Mutating a minibinder against a Phnomibacter viral A-type inclusion protein

A tryptophan set among methionines marks this site on the viral A-type inclusion protein from Phnomibacter. Around it lies a mostly helical surface with several acidic side chains, bordered by a loop carrying a phenylalanine and a proline.

Target sequence: MKTTVWALLALLSLAACKSNPKETSNTETSTAAAIPATLEDSMYKLVIAMHDEAMPKMNQLKGLQKTAQQQIDSLKATKNKANEMLMIRLEKVKLQLAAAEKGMDDWMAQFEPDPQQPTSEERGAYFKDQYEKAKVMRDNIFISLDSAAAIIR

Starting binder, 67 residues: MTYEEIAKELFEEMKPFIKPENEPEMYKFMLKEIRKNLKPEEYEKNKRKIAFGFRKAYYEKFVKGGQ

Predicted starting complex, target first:
């Protein structure tokens, strides 16, 4: 049995922190001289925001690929030529969903949260470029979900 | 213990409680718990790597492994 300090701490944190103002007091920018946000920090946060909007959708995206395949298989079993256009549309959407999934997979594999560039300006430029890539990745996921909703119920 | 090991351990403990209706909130909760459960000097030294390391672990274990 793997009973860990994590499980106990998680339960205590949930119960204790619901009315705890500690998170408000952890915004120490209000009590000390605020350090201005750098381009590096600002762009990093934007990159992560793009990822975090898309990640909770990934299981839905994968489930829709499976549903599309199930509908294709069902229509194919009927051997009715009238279903051919619908099967083509389902295949197209399935491939679009798969391509959007690959987009997240590829982006996760190449993103460096601690890039090697020596200056904050250069690291900021890296994160700005990564933000644009992450935004395309997120947008493709949302577009694929909209396309699926138009045909898979 | 590395941040990846910490993230994997937390995910394995929380995984049975994650459902589609609570997944966004559980995701946010786990990010906060990883941050809270590191020594301050370790967190400041590696905070971006730690935070993204959890996101990689979540993707690999809950999304890719959930096929």
């Amino acid at each position: 049995m793997k009973t860990t300090v994590w499980a106990l701490l998680a339960l205590l944190s949930l119960a204790a922190c619901k009315s705890n103002p500690k998170e408000t007091s952890n915004t120490e920018t209000s009590t000390a001289a605020a350090i201005p946000a750098t381009l590096e920090d600002s762009m990093y946060k934007l990159v992560i925001a793009m990822h975090d909007e898309a990640m909770p959708k990934m299981n839905q995206l994968k489930g829709l690929q499976k549903t599309a395949q199930q509908q294709i298989d069902s229509l194919k079993a009927t051997k009715n030529k009238a279903n051919e256009m619908l099967m083509i549309r389902l295949e197209k959407v399935k491939l679009q969903l798969a391509a959007a999934e690959k987009g997240m997979d590829d982006w996760m594999a190449q993103f460096e949260p601690d890039p090697q560039q020596p200056t904050s300006e250069e690291r900021g430029a890296y994160f700005k470029d990564q933000y644009e890539k992450a935004k395309v990745m997120r947008d493709n996921i949302f577009i694929s979900l909209d396309s699926a909703a138009a045909i898979i119920r | 213990m590395t941040y990846e090991e910490i993230a994997k351990e937390l995910f394995e403990e929380m995984k049975p409680f994650i459902k589609p209706e609570n997944e966004p909130e559980m995701y946010k909760f786990m990010l906060k718990e990883i941050r809270k459960n590191l020594k301050p000097e370790e967190y400041e030294k590696n905070k971006r790597k730690i935070a993204f390391g959890f996101r990689k672990a979540y993707y690999e274990k809950f999304v890719k492994g959930g096929q």

Every structure and outcome described here comes from prediction, and none from measurement.

The starting binder lays helix 3 across the site, while helices 1 and 2 meet the target's N-terminal stretch. Each trial mutates the template, meaning the best design so far, and is judged against it.

Trial 1, Lys36Gly/Arg55Glu, is computed to be unfavorable. In the template, Arg55 on helix 3 rests against target His51 and forms a salt bridge with Asp52, while Lys36 on helix 2 has no lasting contact. The mutant cannot be placed reliably. A carboxylate facing Asp52 would plausibly be repelled, but glycine can also destabilize a helix, so either mutation may contribute.

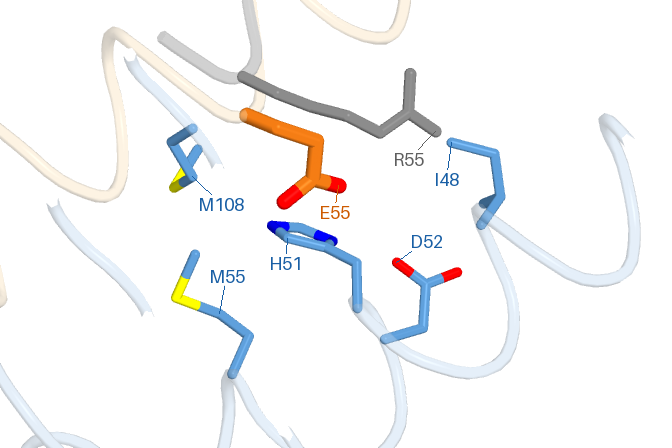
Arg55Glu, with the old side chain in gray, the new one in orange, and target Ile48, His51, Asp52, Met55 and Met108 in blue. Throughout, dashed lines are the polar contacts of just the one model drawn; the discussion ignores those that don't recur across predictions.

Trial 2 makes Lys64Asn, and computed binding stays about level. The lysine, near the end of helix 3, only grazes target Lys62 and Asp105. Asparagine brushes these and Glu101, suggesting a peripheral position where the charge matters little.

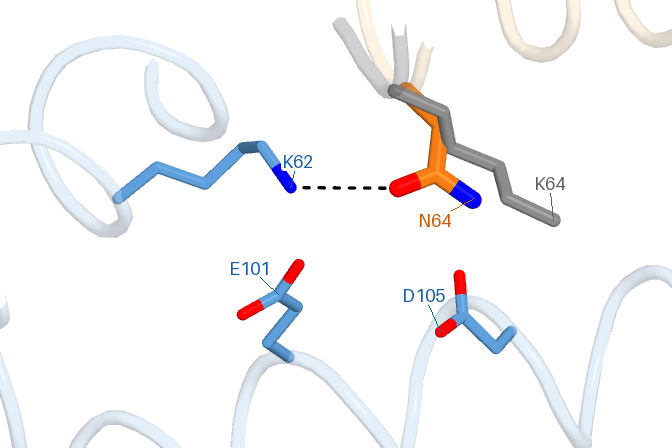
Lys64Asn beside target Lys62, Glu101 and Asp105.

With Glu13Val/Arg48Asp in trial 3, computed binding goes down sharply. Binder Arg48, on helix 3, forms salt bridges with target Glu40 and Asp41, lies against Tyr44, Pro113 and Phe127, and has a backbone hydrogen bond with Tyr44. Binder Glu13 merely skims the target's N-terminus. No dependable pose remains. Placing a short acid beside the target's acids is the likelier cause, although the pair does not isolate it.

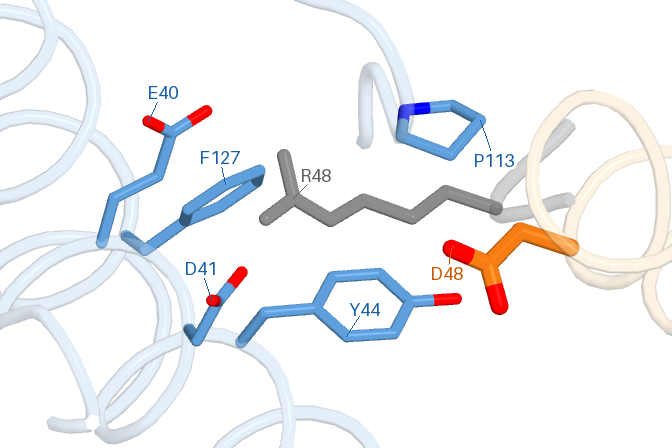
Arg48Asp laid onto the template's pose, with target Glu40, Asp41, Tyr44, Pro113 and Phe127.

Lys49Tyr/Phe52Ile, trial 4, is computed to be unfavorable. Both sit on helix 3, where Phe52 nestles against target Trp107, Met108, Phe111 and Pro113, and Lys49 just reaches Pro113. The mutant's placement is uncertain. A branched isoleucine probably cannot cover this patch as a flat ring does, though the tyrosine may share the blame.

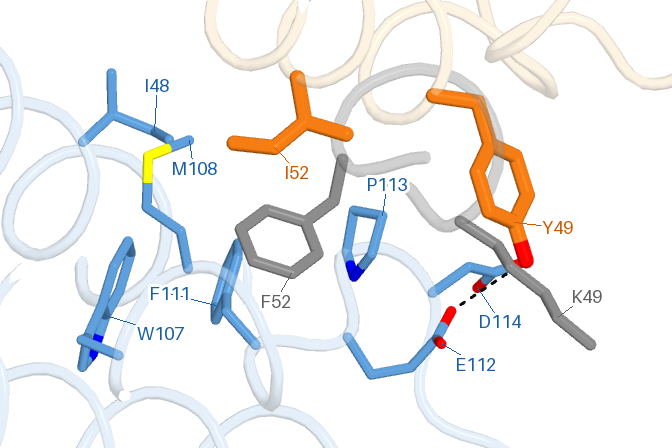
Lys49Tyr/Phe52Ile among target residues including Trp107, Met108, Phe111, Pro113 and Asp114.

Trial 5, Glu33Gln, is computed to be neutral. This helix 2 glutamate lightly touches target Trp6 and Leu9, and the similarly sized amide keeps no persistent contact. Neither the charge nor those touches seem to matter much.

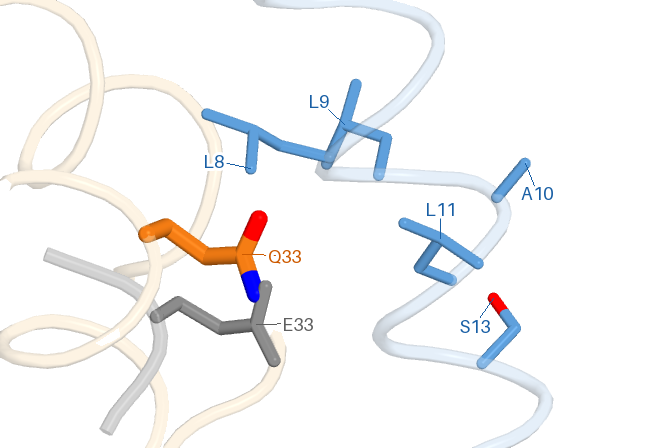
Glu33Gln with target Leu8, Leu9, Ala10, Leu11 and Ser13.

In trial 6, Phe29His leaves computed binding essentially unchanged. The helix 2 phenylalanine sits against target Ala10, whereas the more polar histidine only grazes Ser13. That small hydrophobic contact appears dispensable.

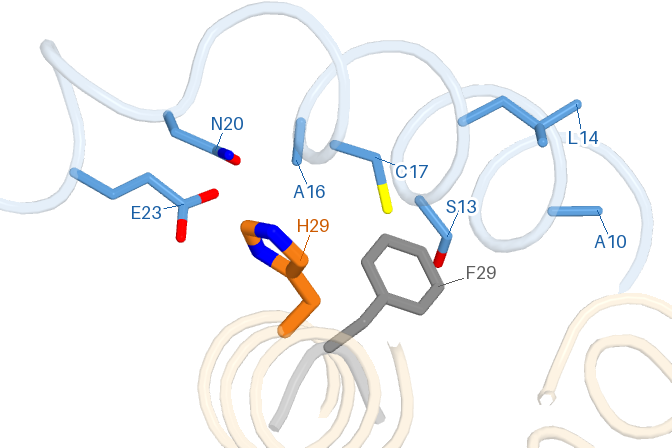
Phe29His near target residues including Ala10, Ser13 and Leu14.

Trial 7 introduces Arg48Ile, which is computed to be strongly unfavorable. Isoleucine can offer hydrophobic surface to target Tyr44 and Pro113, but it has neither the reach nor the charge to pair with Glu40 and Asp41, and the complex loses its defined arrangement. This single mutation shows that the arginine itself matters, even when no repelling charge replaces it.

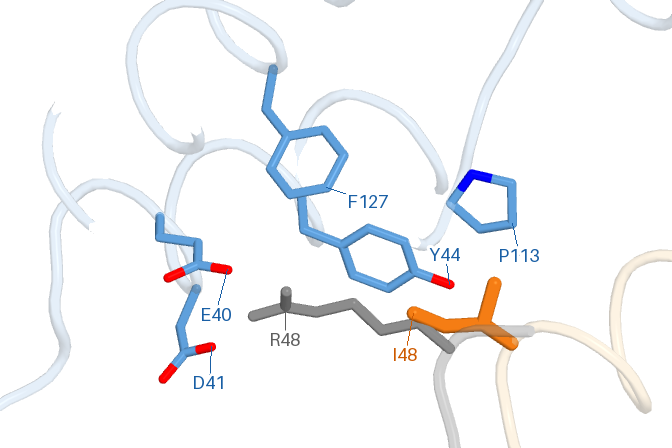
Arg48Ile laid onto the template's pose, with target Glu40, Asp41, Tyr44, Pro113 and Phe127.

Lys32Arg in trial 8 is computed to make little difference. The helix 2 lysine forms a salt bridge with target Glu23, while the arginine finds no regular partner. That bridge seems to add little, as is common for ion pairs exposed to water.

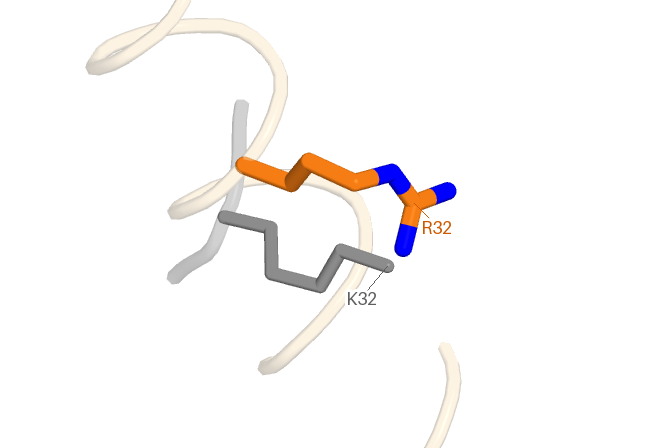
Lys32Arg with the old binder laid onto the new pose and no target residue near enough to draw.

Trial 9 combines Glu33Ser/Lys56Arg, and computed binding goes down steeply. Binder Lys56, on helix 3, leans on target Met108, while Glu33 has only its light touches on target Trp6 and Leu9. The mutant has no trustworthy pose. A bulky guanidinium may fit poorly beside Met108, and serine may weaken helix 2, but these effects cannot be separated here. The starting design is still the template.

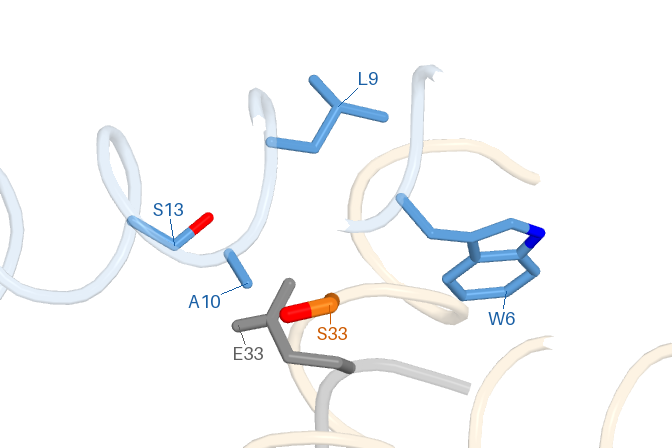
Glu33Ser laid onto the template's pose, with target Trp6, Leu9, Ala10 and Ser13.

Trial 10, Phe17Met, is computed to be favorable. Neither side chain at this helix 1 position holds a steady contact with the target, so direct contacts do not explain the gain. The pose shifts, perhaps because flexible methionine lets the binder's helices settle differently. Phe17Met is carried forward into the template.

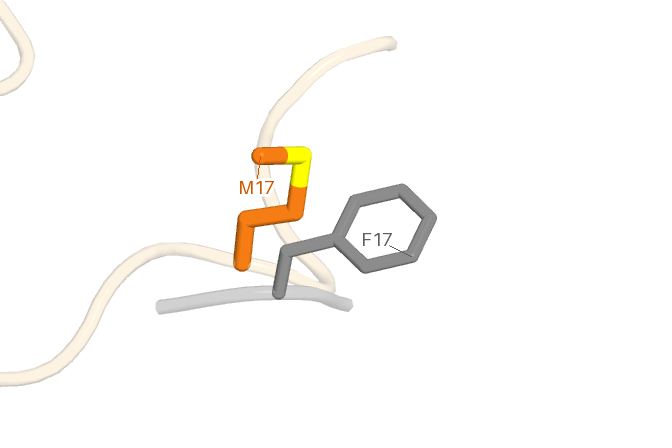
Phe17Met with the old binder laid onto the new pose and no target residue within drawing range.

With Glu9Asp/Phe52Leu in trial 11, computed binding goes down. Binder Leu52 keeps target Phe111 and Pro113 but no longer reaches Trp107 or Met108, and Asp9 on helix 1 gives up faint contacts with target Lys2 and Leu8. As the pose moves, binder Leu10 leaves target Val5, and binder Lys49 loses a salt bridge to target Asp114. Incomplete coverage of the tryptophan patch is a reasonable explanation, though not an isolated one.

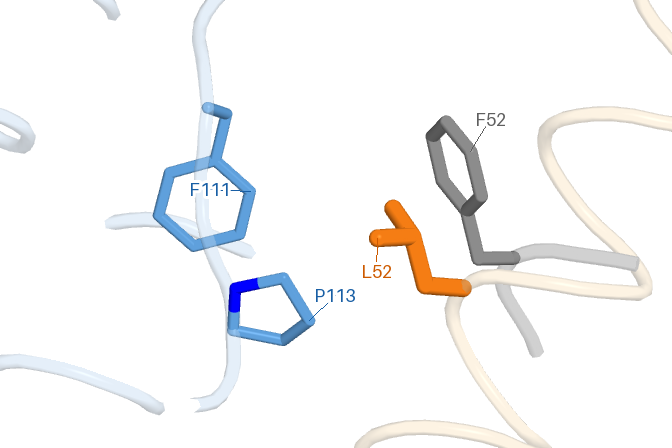
Phe52Leu with target Phe111 and Pro113, the old binder laid onto the new pose.

Trial 12 takes Glu33Ser alone, and it is computed to be unfavorable. Neither residue steadily engages the target in this background. The binder shifts, bringing its Arg55 against target Ile48 and taking its Leu10 off target Val5. Since glutamine is tolerated in trial 5, serine's weaker helix propensity is a more plausible cause than the lost charge.

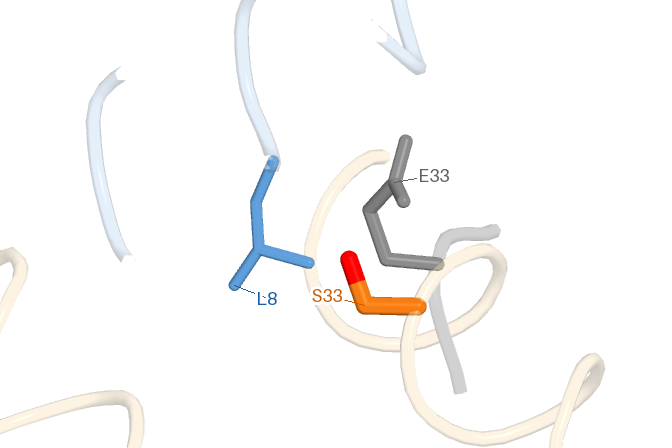
Glu33Ser with target Leu8, the old binder laid onto the new pose.

Leu38Tyr, trial 13, leaves computed binding about where it is. The loop leucine grazes target Leu12, and tyrosine has no stable partner. In the shifted pose, binder Glu23 and Tyr27 hydrogen bond to target Asn59 and Asp52 respectively, and binder Pro24 meets target Pro56, while binder Leu10 leaves target Val5. The new contacts bring no net benefit, and the mutation is not kept.

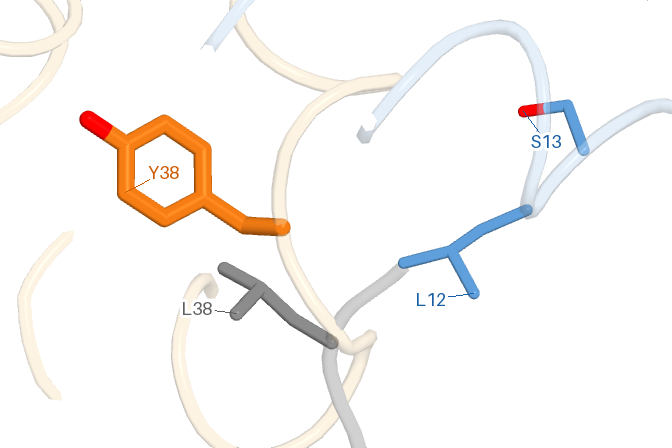
Leu38Tyr beside target Leu12 and Ser13.

Trial 14 makes Leu38Asp/Lys49Arg, and computed binding goes up substantially. Locally, contacts are lost: Asp38 leaves target Leu12, and Arg49 trades the lysine's salt bridge with target Asp114 for a light touch on Pro113. Binder Leu10 also parts from target Val5, and binder Lys64 from target Asp105. However, the pose shifts so that binder Met17 lies against target His51, Asp52 and Met55. Bringing helix 1 onto this surface may explain the gain, though neither mutation can be credited alone. Both join Phe17Met in the template.

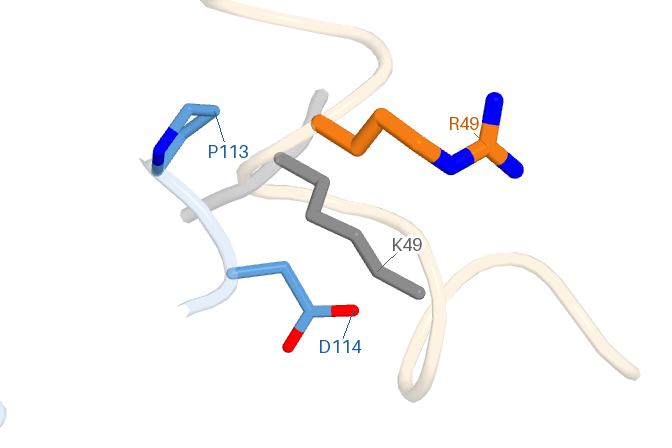
Lys49Arg beside target Pro113 and Asp114.

Glu5Trp/Glu9Met in trial 15 is computed to be unfavorable. Neither helix 1 position holds on to the target before or after, and the altered pose actually restores the bridge from binder Lys64 to target Asp105. The contacts do not account for the loss. Hydrophobic side chains with nothing to bury against may simply be poor replacements for surface charges.

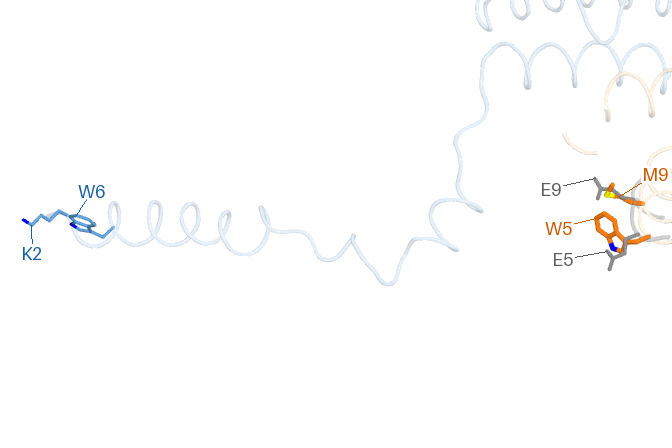
Glu5Trp/Glu9Met with target Lys2 and Trp6.

In trial 16, Met17His/Arg48Trp sends computed binding far down. The template's Met17 spans target His51, Asp52, Met55 and Pro56, and its Arg48 pairs with target Glu40 and Asp41. The mutant cannot be positioned with confidence. Tryptophan cannot supply those salt bridges, which fits the other losses at position 48, and a rigid, polar histidine may add to the cost.

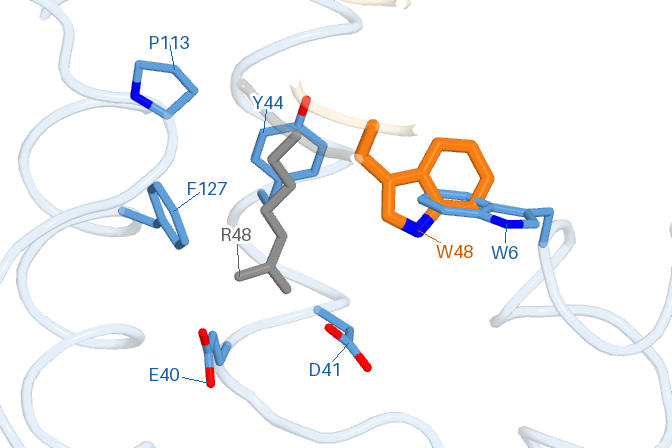
Arg48Trp laid onto the template's pose, with target residues including Glu40, Asp41, Tyr44 and Pro113.

Trial 17, Glu13Tyr/Glu44Met, is computed to be unfavorable. Binder Glu13 skims target Asp52, and tyrosine adds only a glancing contact with target Tyr44. Binder position 44, on helix 3, stays unengaged. The pose changes, giving binder Phe62 a backbone hydrogen bond with target Asn59 but pulling binder Met17 off target Pro56. Poorer seating of that methionine could be responsible, through either mutation.

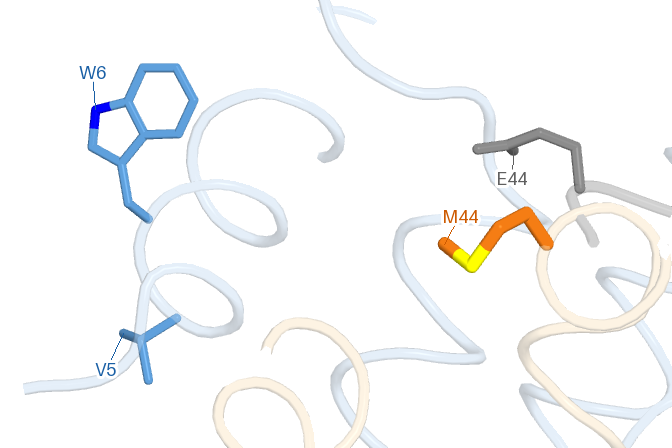
Glu44Met with target Val5 and Trp6.

With Phe52Met in trial 18, computed binding goes down. The pose shifts, and methionine, like leucine earlier, retains target Phe111 and Pro113 while losing Trp107 and Met108. Here the mutation stands alone, supporting the inference that hydrophobicity is not enough and that the broad ring is needed to span the target's helix and loop.

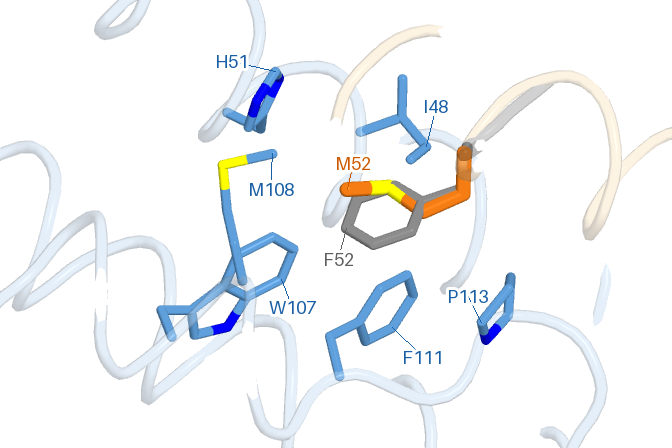
Phe52Met among target residues including Trp107, Met108, Phe111 and Pro113.

The best design is the template from trial 14, carrying Phe17Met/Leu38Asp/Lys49Arg. Its computed binding is far above that of the starting binder, and its interface is predicted with confidence.

Final sequence: MTYEEIAKELFEEMKPMIKPENEPEMYKFMLKEIRKNDKPEEYEKNKRRIAFGFRKAYYEKFVKGGQ

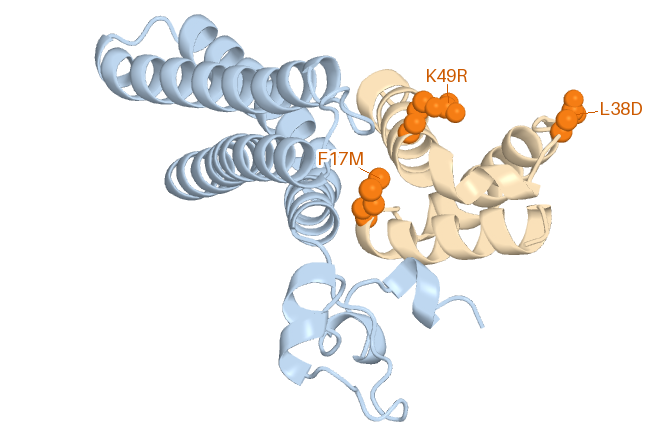
The whole final complex, with the target in pale blue, the binder in pale orange, and the side chains of Phe17Met/Leu38Asp/Lys49Arg as orange spheres.

The predictions favor a binder anchored by helix 3, with a long, positive side chain at position 48 for target Glu40 and Asp41, and an aromatic ring at 52 across target Trp107, Met108, Phe111 and Pro113. Single mutations support both Arg48 and Phe52. Binder Arg55 against target Asp52 and binder Lys56 against target Met108 also look worth keeping, although that evidence comes from paired mutations.

Further along the helix, Tyr58, Tyr59 and Val63 cover the target's Met55, Met58, Met104 and Met108, with Tyr59 hydrogen bonding to target Asp105. These positions are untested, but their contacts suggest aromatic or other hydrophobic side chains. On helix 1, the predictions favor a flexible methionine at 17, which lies across target His51, Asp52, Met55 and Pro56 once the binder also carries Asp38 and Arg49.

The predictions argue against acidic or hydrophobic replacements at binder position 48, nonaromatic ones at 52 and serine at 33. Less certainly, they also disfavor an acid at 55 and hydrophobic replacements for glutamates that scarcely engage the target. Contacts with the target's N-terminal stretch and peripheral salt bridges appear expendable, since the design with the best computed binding gives them up.